# Mutational Analysis of an Antibody Fv Against a Putative Se/S Carrier Protein

The target was a putative Se/S carrier protein-like domain-containing protein from Pseudomonadota.

Target sequence: MSDPTPAYLLFHTSNHAFRAEKLLGARQLAVKLVPVPRHLSSDCGVCLRLAPDARHAAAEALAGTGVELAGVHPPL

Starting Fv, numbered sequentially along each chain: VH: QVQLVQSGAEVKKPGASVKVSCKAFGYTFTNYDIHWVRQAPGQGLEWVGWIDPNDGATRYAQKFQGRVTMTRDTSISTAYMELSRLRSDDTAVYYCARENPRVNAYYLDYWGQGTMVTVSS VL: DIQMTQSPSSVSASVGDRVTIACQASQSVSNFLNWYQQRPGKAPQLLIYKASTLQSGVPSRFSGSGSGTDFTLTINSLQPEDFATYYCQQSDSSLYTFGGGTKLEIK

This is the structural model for those sequences.
Amino acid sequence: MSDPTPAYLLFHTSNHAFRAEKLLGARQLAVKLVPVPRHLSSDCGVCLRLAPDARHAAAEALAGTGVELAGVHPPL
Amino acid sequence: QVQLVQSGAEVKKPGASVKVSCKAFGYTFTNYDIHWVRQAPGQGLEWVGWIDPNDGATRYAQKFQGRVTMTRDTSISTAYMELSRLRSDDTAVYYCARENPRVNAYYLDYWGQGTMVTVSS
Amino acid sequence: DIQMTQSPSSVSASVGDRVTIACQASQSVSNFLNWYQQRPGKAPQLLIYKASTLQSGVPSRFSGSGSGTDFTLTINSLQPEDFATYYCQQSDSSLYTFGGGTKLEIK
């Protein structure tokens, strides 16, 4: 049974979240742009939801692109 | 065995509201998004929006923004879609469907039986 | 919004035929493209996700291919139960969209 509990990538601005969605989708990483969950705090109101085991690949894909993560939950 | 069971058919007048329910069985309700998709008679499928039952977060198609509200009651594993200010072109079968959030894929793996909503004077 | 265009809108075929159905996205959706079958009077059912992966229980005569903007559903050796309407749907954007459908009719 797959793990149904999602992970989240947080960003400093909405533009970073939108750009990350596009960059990660182009690398075939499944992400969904969602409102930030109430249990997390963020500098903007949107974030990306993804599978927990995709967290490291997602962070690596964003490295050097100019998109900076404000956080990853659960942490790397 | 995953199953989504929807409320019964509704007949409404223009200007009224309708609230359709979708009860989930056979899985942990709060771990999977619920989507709503409608189909007017003889027409194709039209995506309405989704709700994350865990925290109640929603996203709606632009066409329905301001008229649709999706909610849930986690204590009875039930999602709801309410559509207000009904008009005749809202006549459709409304489906709920579960999204599988498995790694690297998002798709609607289980569907409810559909709820016919008829809007007529 | 990402538009999904299906062609043809309908097709007539005989049992045993091979049928292909096309789906085109207005911009790249990577491989985030799903196919659904809807038999008359029934709810849609998932056939294929991630462009080419068959859902559990779907017969092997169904296959999907494509990436980016152009996708194809193929049905080999058409069976009587395959006469239905087929929809593609993109899940690359958080605002999901369906194609207009392709009705497969018996000749």

All structures and binding effects described here were predicted by computation, not measured in a laboratory.

## L:N31S

With L:N31S, predicted binding came out weaker than for the starting Fv, which served as the template until a mutant surpassed it. (H: and L: mark the heavy and light chains, and unprefixed residues belong to the target.) In CDR-L1, L:Asn31 had rested against Gln28. The shorter serine may have covered that residue less well, but the mutant could not be placed reliably on the target, so the cause remained uncertain. Asparagine was retained.

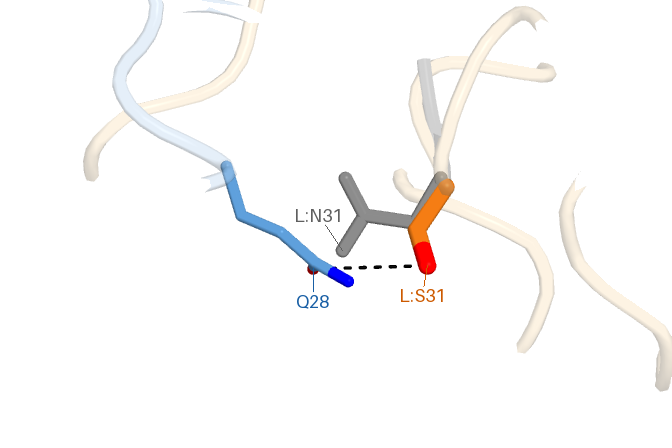
L:N31S is shown with the old side chain in gray, the new one in orange and target Gln28 in blue. In every panel, a dashed line is a polar contact in that particular model; some don't hold up in repeat predictions, and the text doesn't count them.

## L:Y96R

Predicted engagement of the target by the L:Y96R mutant waned sharply. L:Tyr96, in CDR-L3, had only grazed Lys32, and the arginine mutant gave no dependable binding geometry. One plausible cause was the arrival of a positive charge near Lys32, which already formed salt bridges with H:Asp33 and H:Glu99. Removing the aromatic ring might also have disturbed packing between the variable domains. The mutation was discarded.

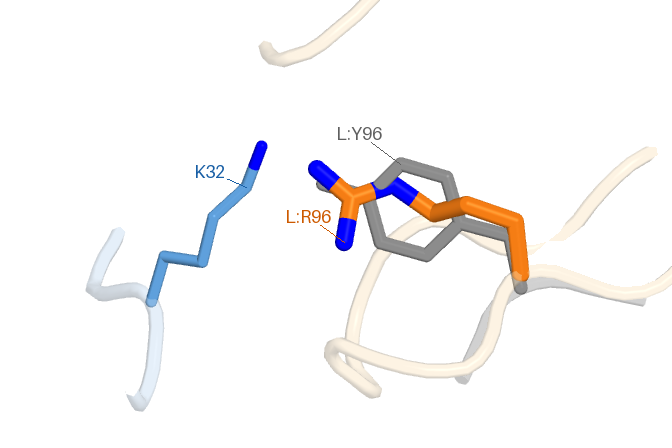
L:Y96R is shown near target Lys32, with the mutant superimposed on the template's pose.

## H:P101W

The H:P101W mutant was expected to bind more avidly than the template. H:Pro101, in CDR-H3, had made no persistent contact, whereas tryptophan lay against Pro4, Thr5, Pro6, Ala51 and Pro52. Proline rings offer good packing surfaces for aromatic side chains, and the broad indole probably helped by spanning two segments of the target. In CDR-H1, H:Thr28 also gained packing and a backbone hydrogen bond with Asp3, while H:Asn31 bonded to the backbone of Pro4. This mutant became the template.

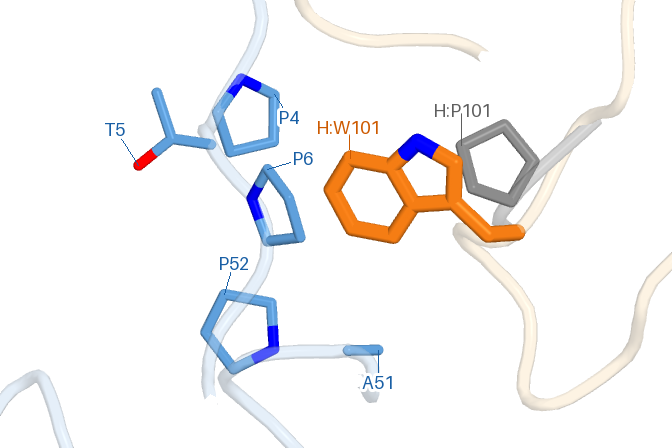
H:P101W is shown with target Pro4, Thr5, Pro6, Ala51 and Pro52.

## H:A57D

Against the target, the H:A57D mutant was predicted to perform worse than the template. Both alanine and aspartate at this CDR-H2 position touched Pro35, so the contacts alone did not explain the decline. A carboxylate is costly to strip of water, and a nonpolar proline ring presumably offered little in return. Alanine was kept.

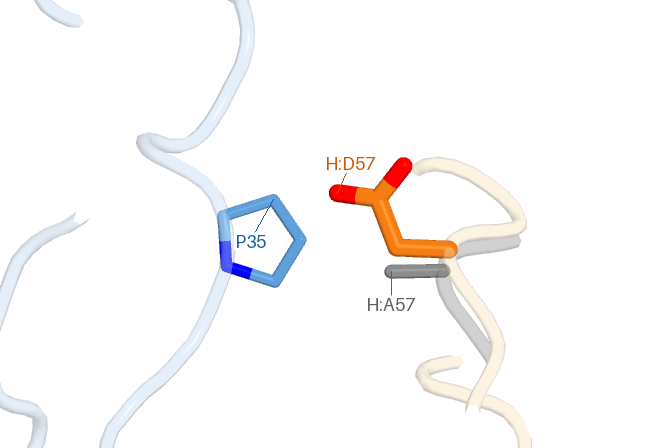
H:A57D is shown beside target Pro35.

## H:R102P

With H:R102P, computed binding came out about equal to that of the template. H:Arg102, in CDR-H3, had formed a salt bridge with Asp3 and leaned on Pro4, and proline preserved only the latter contact. Meanwhile, H:Asn31 settled against Asp3, and both H:Arg59 and L:Ser94 gained hydrogen bonds to the backbone of Leu33. Either these gains offset the loss, or the salt bridge had been worth little. The template was unchanged.

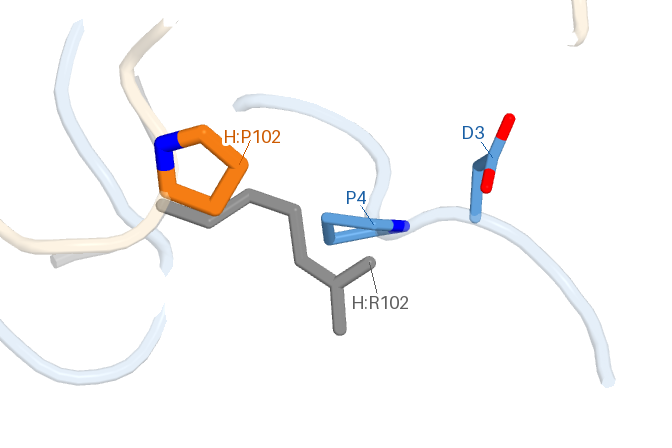
H:R102P is shown with target Asp3 and Pro4.

## H:W101Y

Modelled engagement of the target by the H:W101Y mutant waned. Tyrosine formed a hydrogen bond to the backbone of Pro4, but gave up the packing that tryptophan had made from Pro4 to Pro6 and across Ala51 and Pro52. Aromatic character alone thus seemed insufficient, and the larger fused rings probably matched this surface better. Tryptophan stayed.

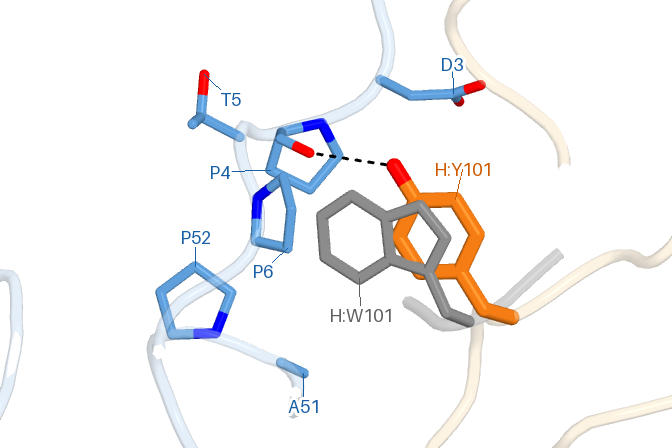
H:W101Y is shown with target Asp3 through Pro6, Ala51 and Pro52.

## L:S30G

The L:S30G mutant was expected to bind less avidly than the template. L:Ser30, in CDR-L1, had hydrogen-bonded to the backbone of Gly25, in a target helix, whereas glycine held no lasting contact. Loss of that bond was the simplest explanation, although glycine may also have loosened the loop. The mutation was not adopted.

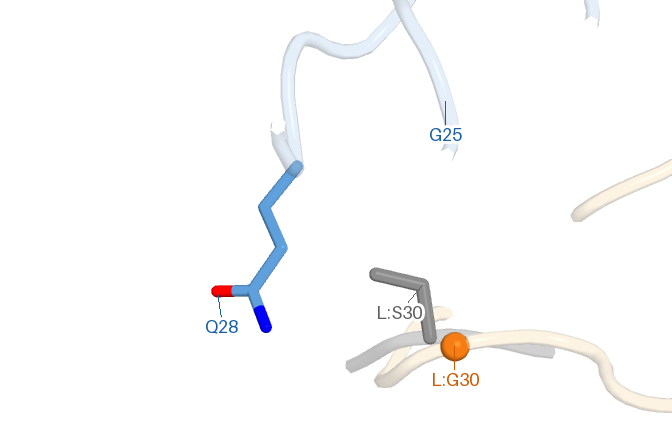
L:S30G is shown with target Gly25 and Gln28.

## L:S30N

The L:S30N mutant was predicted to outperform the template. Asparagine preserved the hydrogen bond to the Gly25 backbone and also packed against that residue. Glycine leaves its main chain unusually accessible, which probably let the larger amide side chain fit closely. Together with L:S30G, this suggested that the position rewarded a polar side chain able both to bond and to pack. L:S30N joined H:P101W in the template.

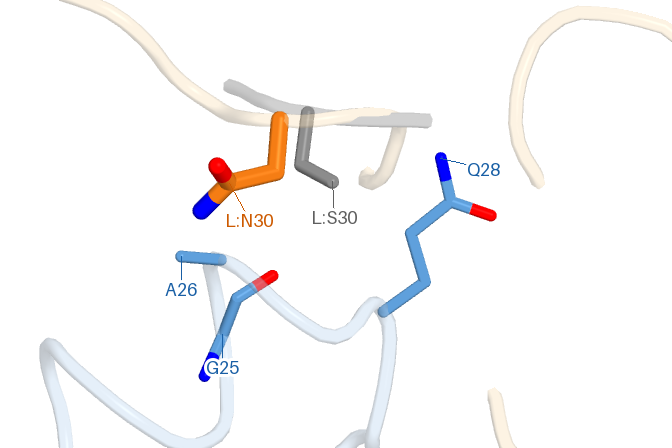
L:S30N is shown with target Gly25, Ala26 and Gln28.

## H:R59P

With H:R59P, predicted binding came out weaker than for the template. H:Arg59, in CDR-H2, had only brushed Leu33, and proline made no stable contact, although H:Tyr32 gained packing against Asp3. Such small changes did not readily explain the result. Proline lacks a backbone NH and restricts main-chain geometry, so it may have strained this part of the antibody. Arginine was retained.

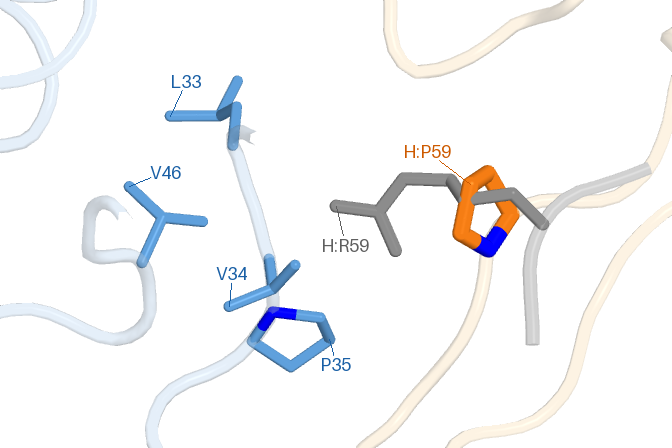
H:R59P is shown with target Leu33, Val34, Pro35 and Val46.

## H:Y106M

Computed engagement of the target by the H:Y106M mutant persisted essentially unchanged. H:Tyr106, in CDR-H3, had covered Ala30, Val31 and Lys32 and hydrogen-bonded to the backbone of Arg49. Methionine kept only the packing against Ala30 and Lys32.

Neighboring contacts shifted as well. H:Asn104 lost its hydrogen bonds to the backbones of Gln28 and Ala30, and H:Arg102 no longer rested on Pro4. In exchange, H:Val103 gained a main-chain hydrogen bond with Ala30 and packing against Asp53, while H:Tyr32 met Asp3. The gains and losses apparently balanced, and the template kept its tyrosine.

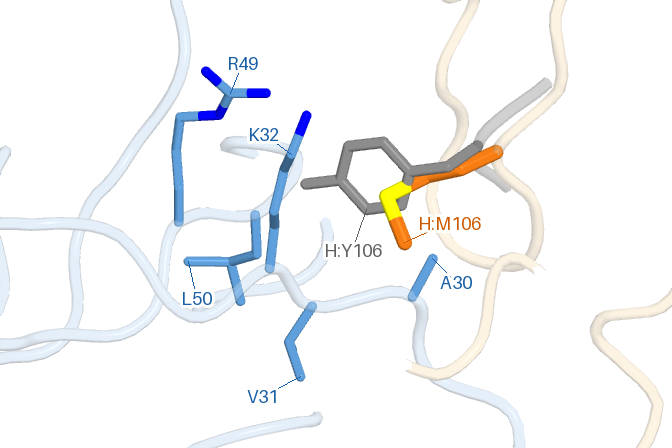
H:Y106M is shown with target Ala30, Val31, Lys32, Arg49 and Leu50.

## H:R102T

The H:R102T mutant was expected to bind more avidly than the template. Threonine surrendered arginine's salt bridge with Asp3 and its packing against Pro4, and only skimmed Ala30 and Ala51. Also lost were the salt bridge from H:Glu99 to Arg49 and the hydrogen bonds from H:Asn31 and H:Asn104 to the backbones of Pro4 and Ala30, respectively.

However, H:Val103 gained a backbone-to-backbone hydrogen bond with Ala30 and packed against Ala54, and H:Arg59 bonded to the backbone of Leu33. The benefit was therefore probably indirect, with threonine allowing CDR-H3 to seat more favorably. Simply removing arginine seemed an incomplete explanation, since proline had brought no gain on an earlier template. H:R102T was carried forward.

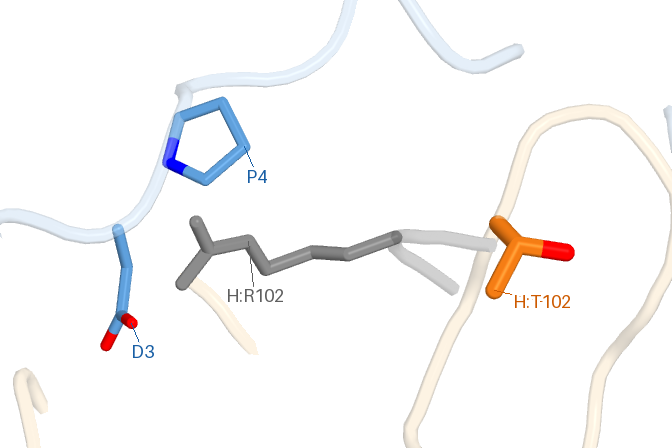
H:R102T is shown with target Asp3 and Pro4.

## L:N31S on the updated template

Against the target, the new L:N31S mutant was predicted to perform on par with the template. Asparagine had both packed against Gln28 and hydrogen-bonded to it, whereas serine bonded to it through its own backbone. H:Asn104 gained packing and a backbone hydrogen bond with Gln28, while L:Ser94 lost its bond to the Leu33 backbone. CDR-H3 may thus have compensated for the smaller side chain. The mutation was not kept, but its contrast with the first mutant showed that an effect could depend on the surrounding sequence.

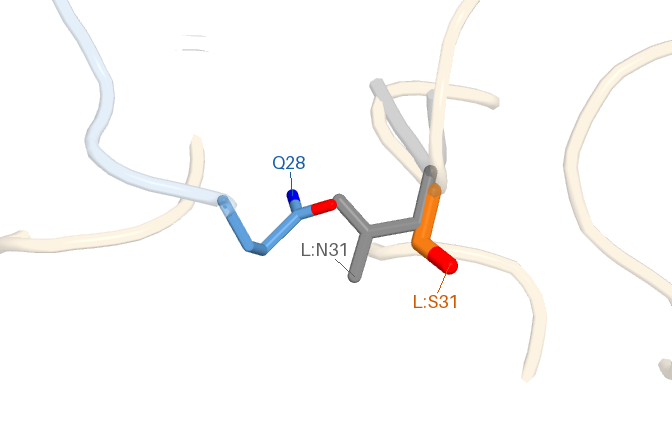
L:N31S is shown beside target Gln28.

## H:Y32F

With H:Y32F, modelled binding came out about level with the template. H:Tyr32, in CDR-H1, had made only glancing contact with Asp3, and phenylalanine made none that lasted. H:Tyr106 also lost a hydrogen bond to the backbone of Ala30. The hydroxyl of H:Tyr32 appeared to contribute little, but removing it offered no advantage, and the template stood.

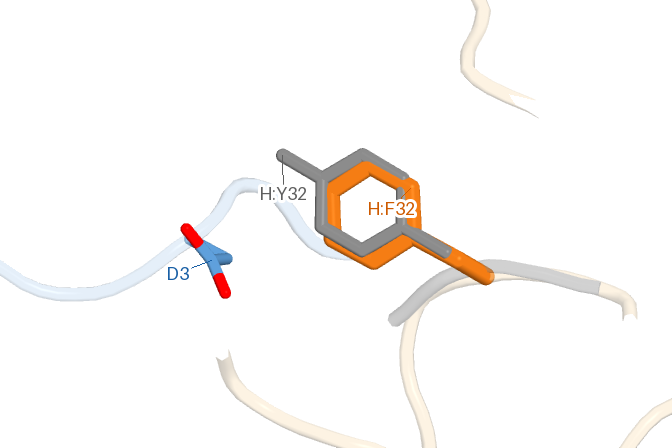
H:Y32F is shown near target Asp3.

## H:V103A

Predicted engagement of the target by the H:V103A mutant held roughly steady. Alanine lost valine's packing against Ala54 but maintained the main-chain hydrogen bond with Ala30. This CDR-H3 position therefore seemed to act chiefly through its backbone, which trimming the side chain left intact. Valine remained in the template.

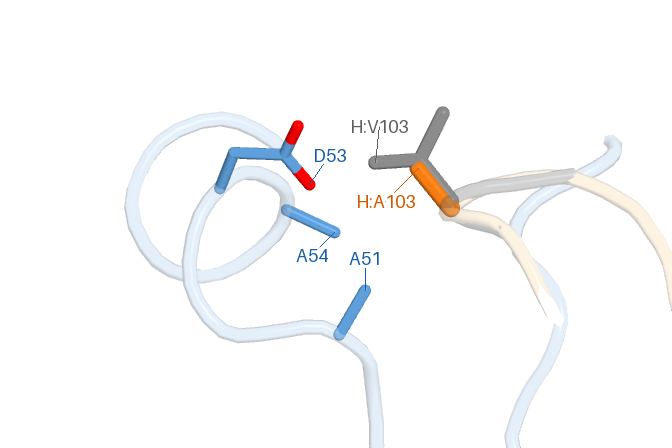
H:V103A is shown with target Ala51, Asp53 and Ala54.

## H:W101S

The H:W101S mutant was expected to bind far less avidly than the template. Here tryptophan had lain against Pro4, Ala51 and Pro52, and the small, polar serine sustained no contact. The result agreed with those for proline and tyrosine, suggesting that this patch called for a large, flat, mostly nonpolar side chain. Tryptophan was retained.

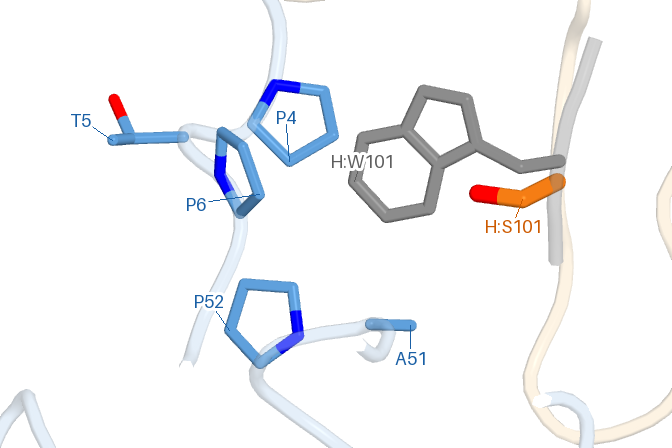
H:W101S is shown with target Pro4, Thr5, Pro6, Ala51 and Pro52.

## H:N31W

Against the target, the H:N31W mutant was predicted to perform far worse than the template. H:Asn31, in CDR-H1, had packed against Asp3. Tryptophan met Pro4 instead, and H:Tyr106 lost its hydrogen bond to the Ala30 backbone. That bond had also disappeared in H:Y32F without evident cost, so the contacts did not account for so large a decline. A second indole near Pro4 may have crowded H:Trp101. The mutation was discarded.

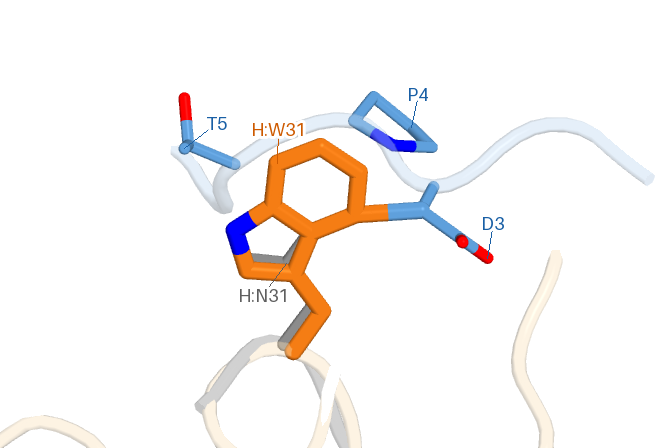
H:N31W is shown with target Asp3, Pro4 and Thr5.

## The design with H:P101W, H:R102T and L:S30N

The best design of the series carried H:P101W, H:R102T and L:S30N. It was predicted to bind far better than the starting Fv, and its interface was modelled with confidence.

Final Fv: VH: QVQLVQSGAEVKKPGASVKVSCKAFGYTFTNYDIHWVRQAPGQGLEWVGWIDPNDGATRYAQKFQGRVTMTRDTSISTAYMELSRLRSDDTAVYYCARENWTVNAYYLDYWGQGTMVTVSS VL: DIQMTQSPSSVSASVGDRVTIACQASQSVNNFLNWYQQRPGKAPQLLIYKASTLQSGVPSRFSGSGSGTDFTLTINSLQPEDFATYYCQQSDSSLYTFGGGTKLEIK

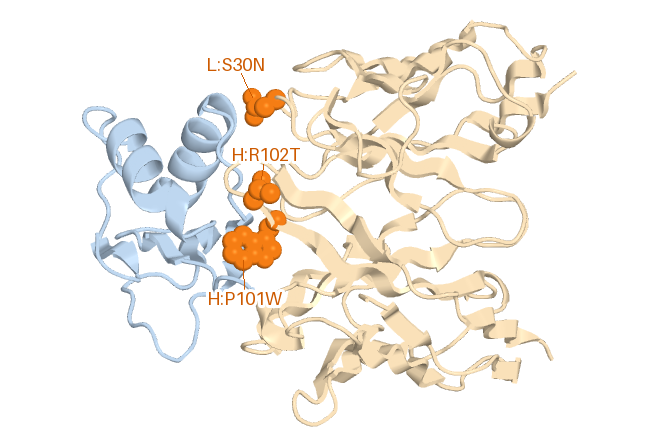
The whole final complex is shown with the target in pale blue, the Fv in pale orange and the side chains that differ from the start as orange spheres.

## What the target wanted from a binder

The predictions most clearly favored tryptophan at H:101, against Pro4, Ala51 and Pro52, where proline, tyrosine and serine all did worse. Beside it, they preferred threonine to arginine at H:102, even at the price of a salt bridge. At L:30, they favored an asparagine that both bonded to Gly25 and packed against it.

These residues accompanied a core present in both the starting and final models. The acidic H:Asp33, H:Asp52 and H:Glu99 paired with the basic patch of Lys32 and Arg49. The aromatic H:Trp50 covered Lys32 and Val34, while L:Phe32 covered Gly25 and Gln28 through Ala30. None of these antibody residues was mutated, so their importance was inferred from contacts alone.

The predictions tolerated alanine at H:103, methionine at H:106 and phenylalanine at H:32, while asparagine was the safer choice at L:31. They argued against glycine at L:30, proline at H:59 and a negative charge at H:57 facing Pro35. Along with serine at H:101, they most strongly disfavored arginine at L:96 near Lys32 and a bulky tryptophan at H:31.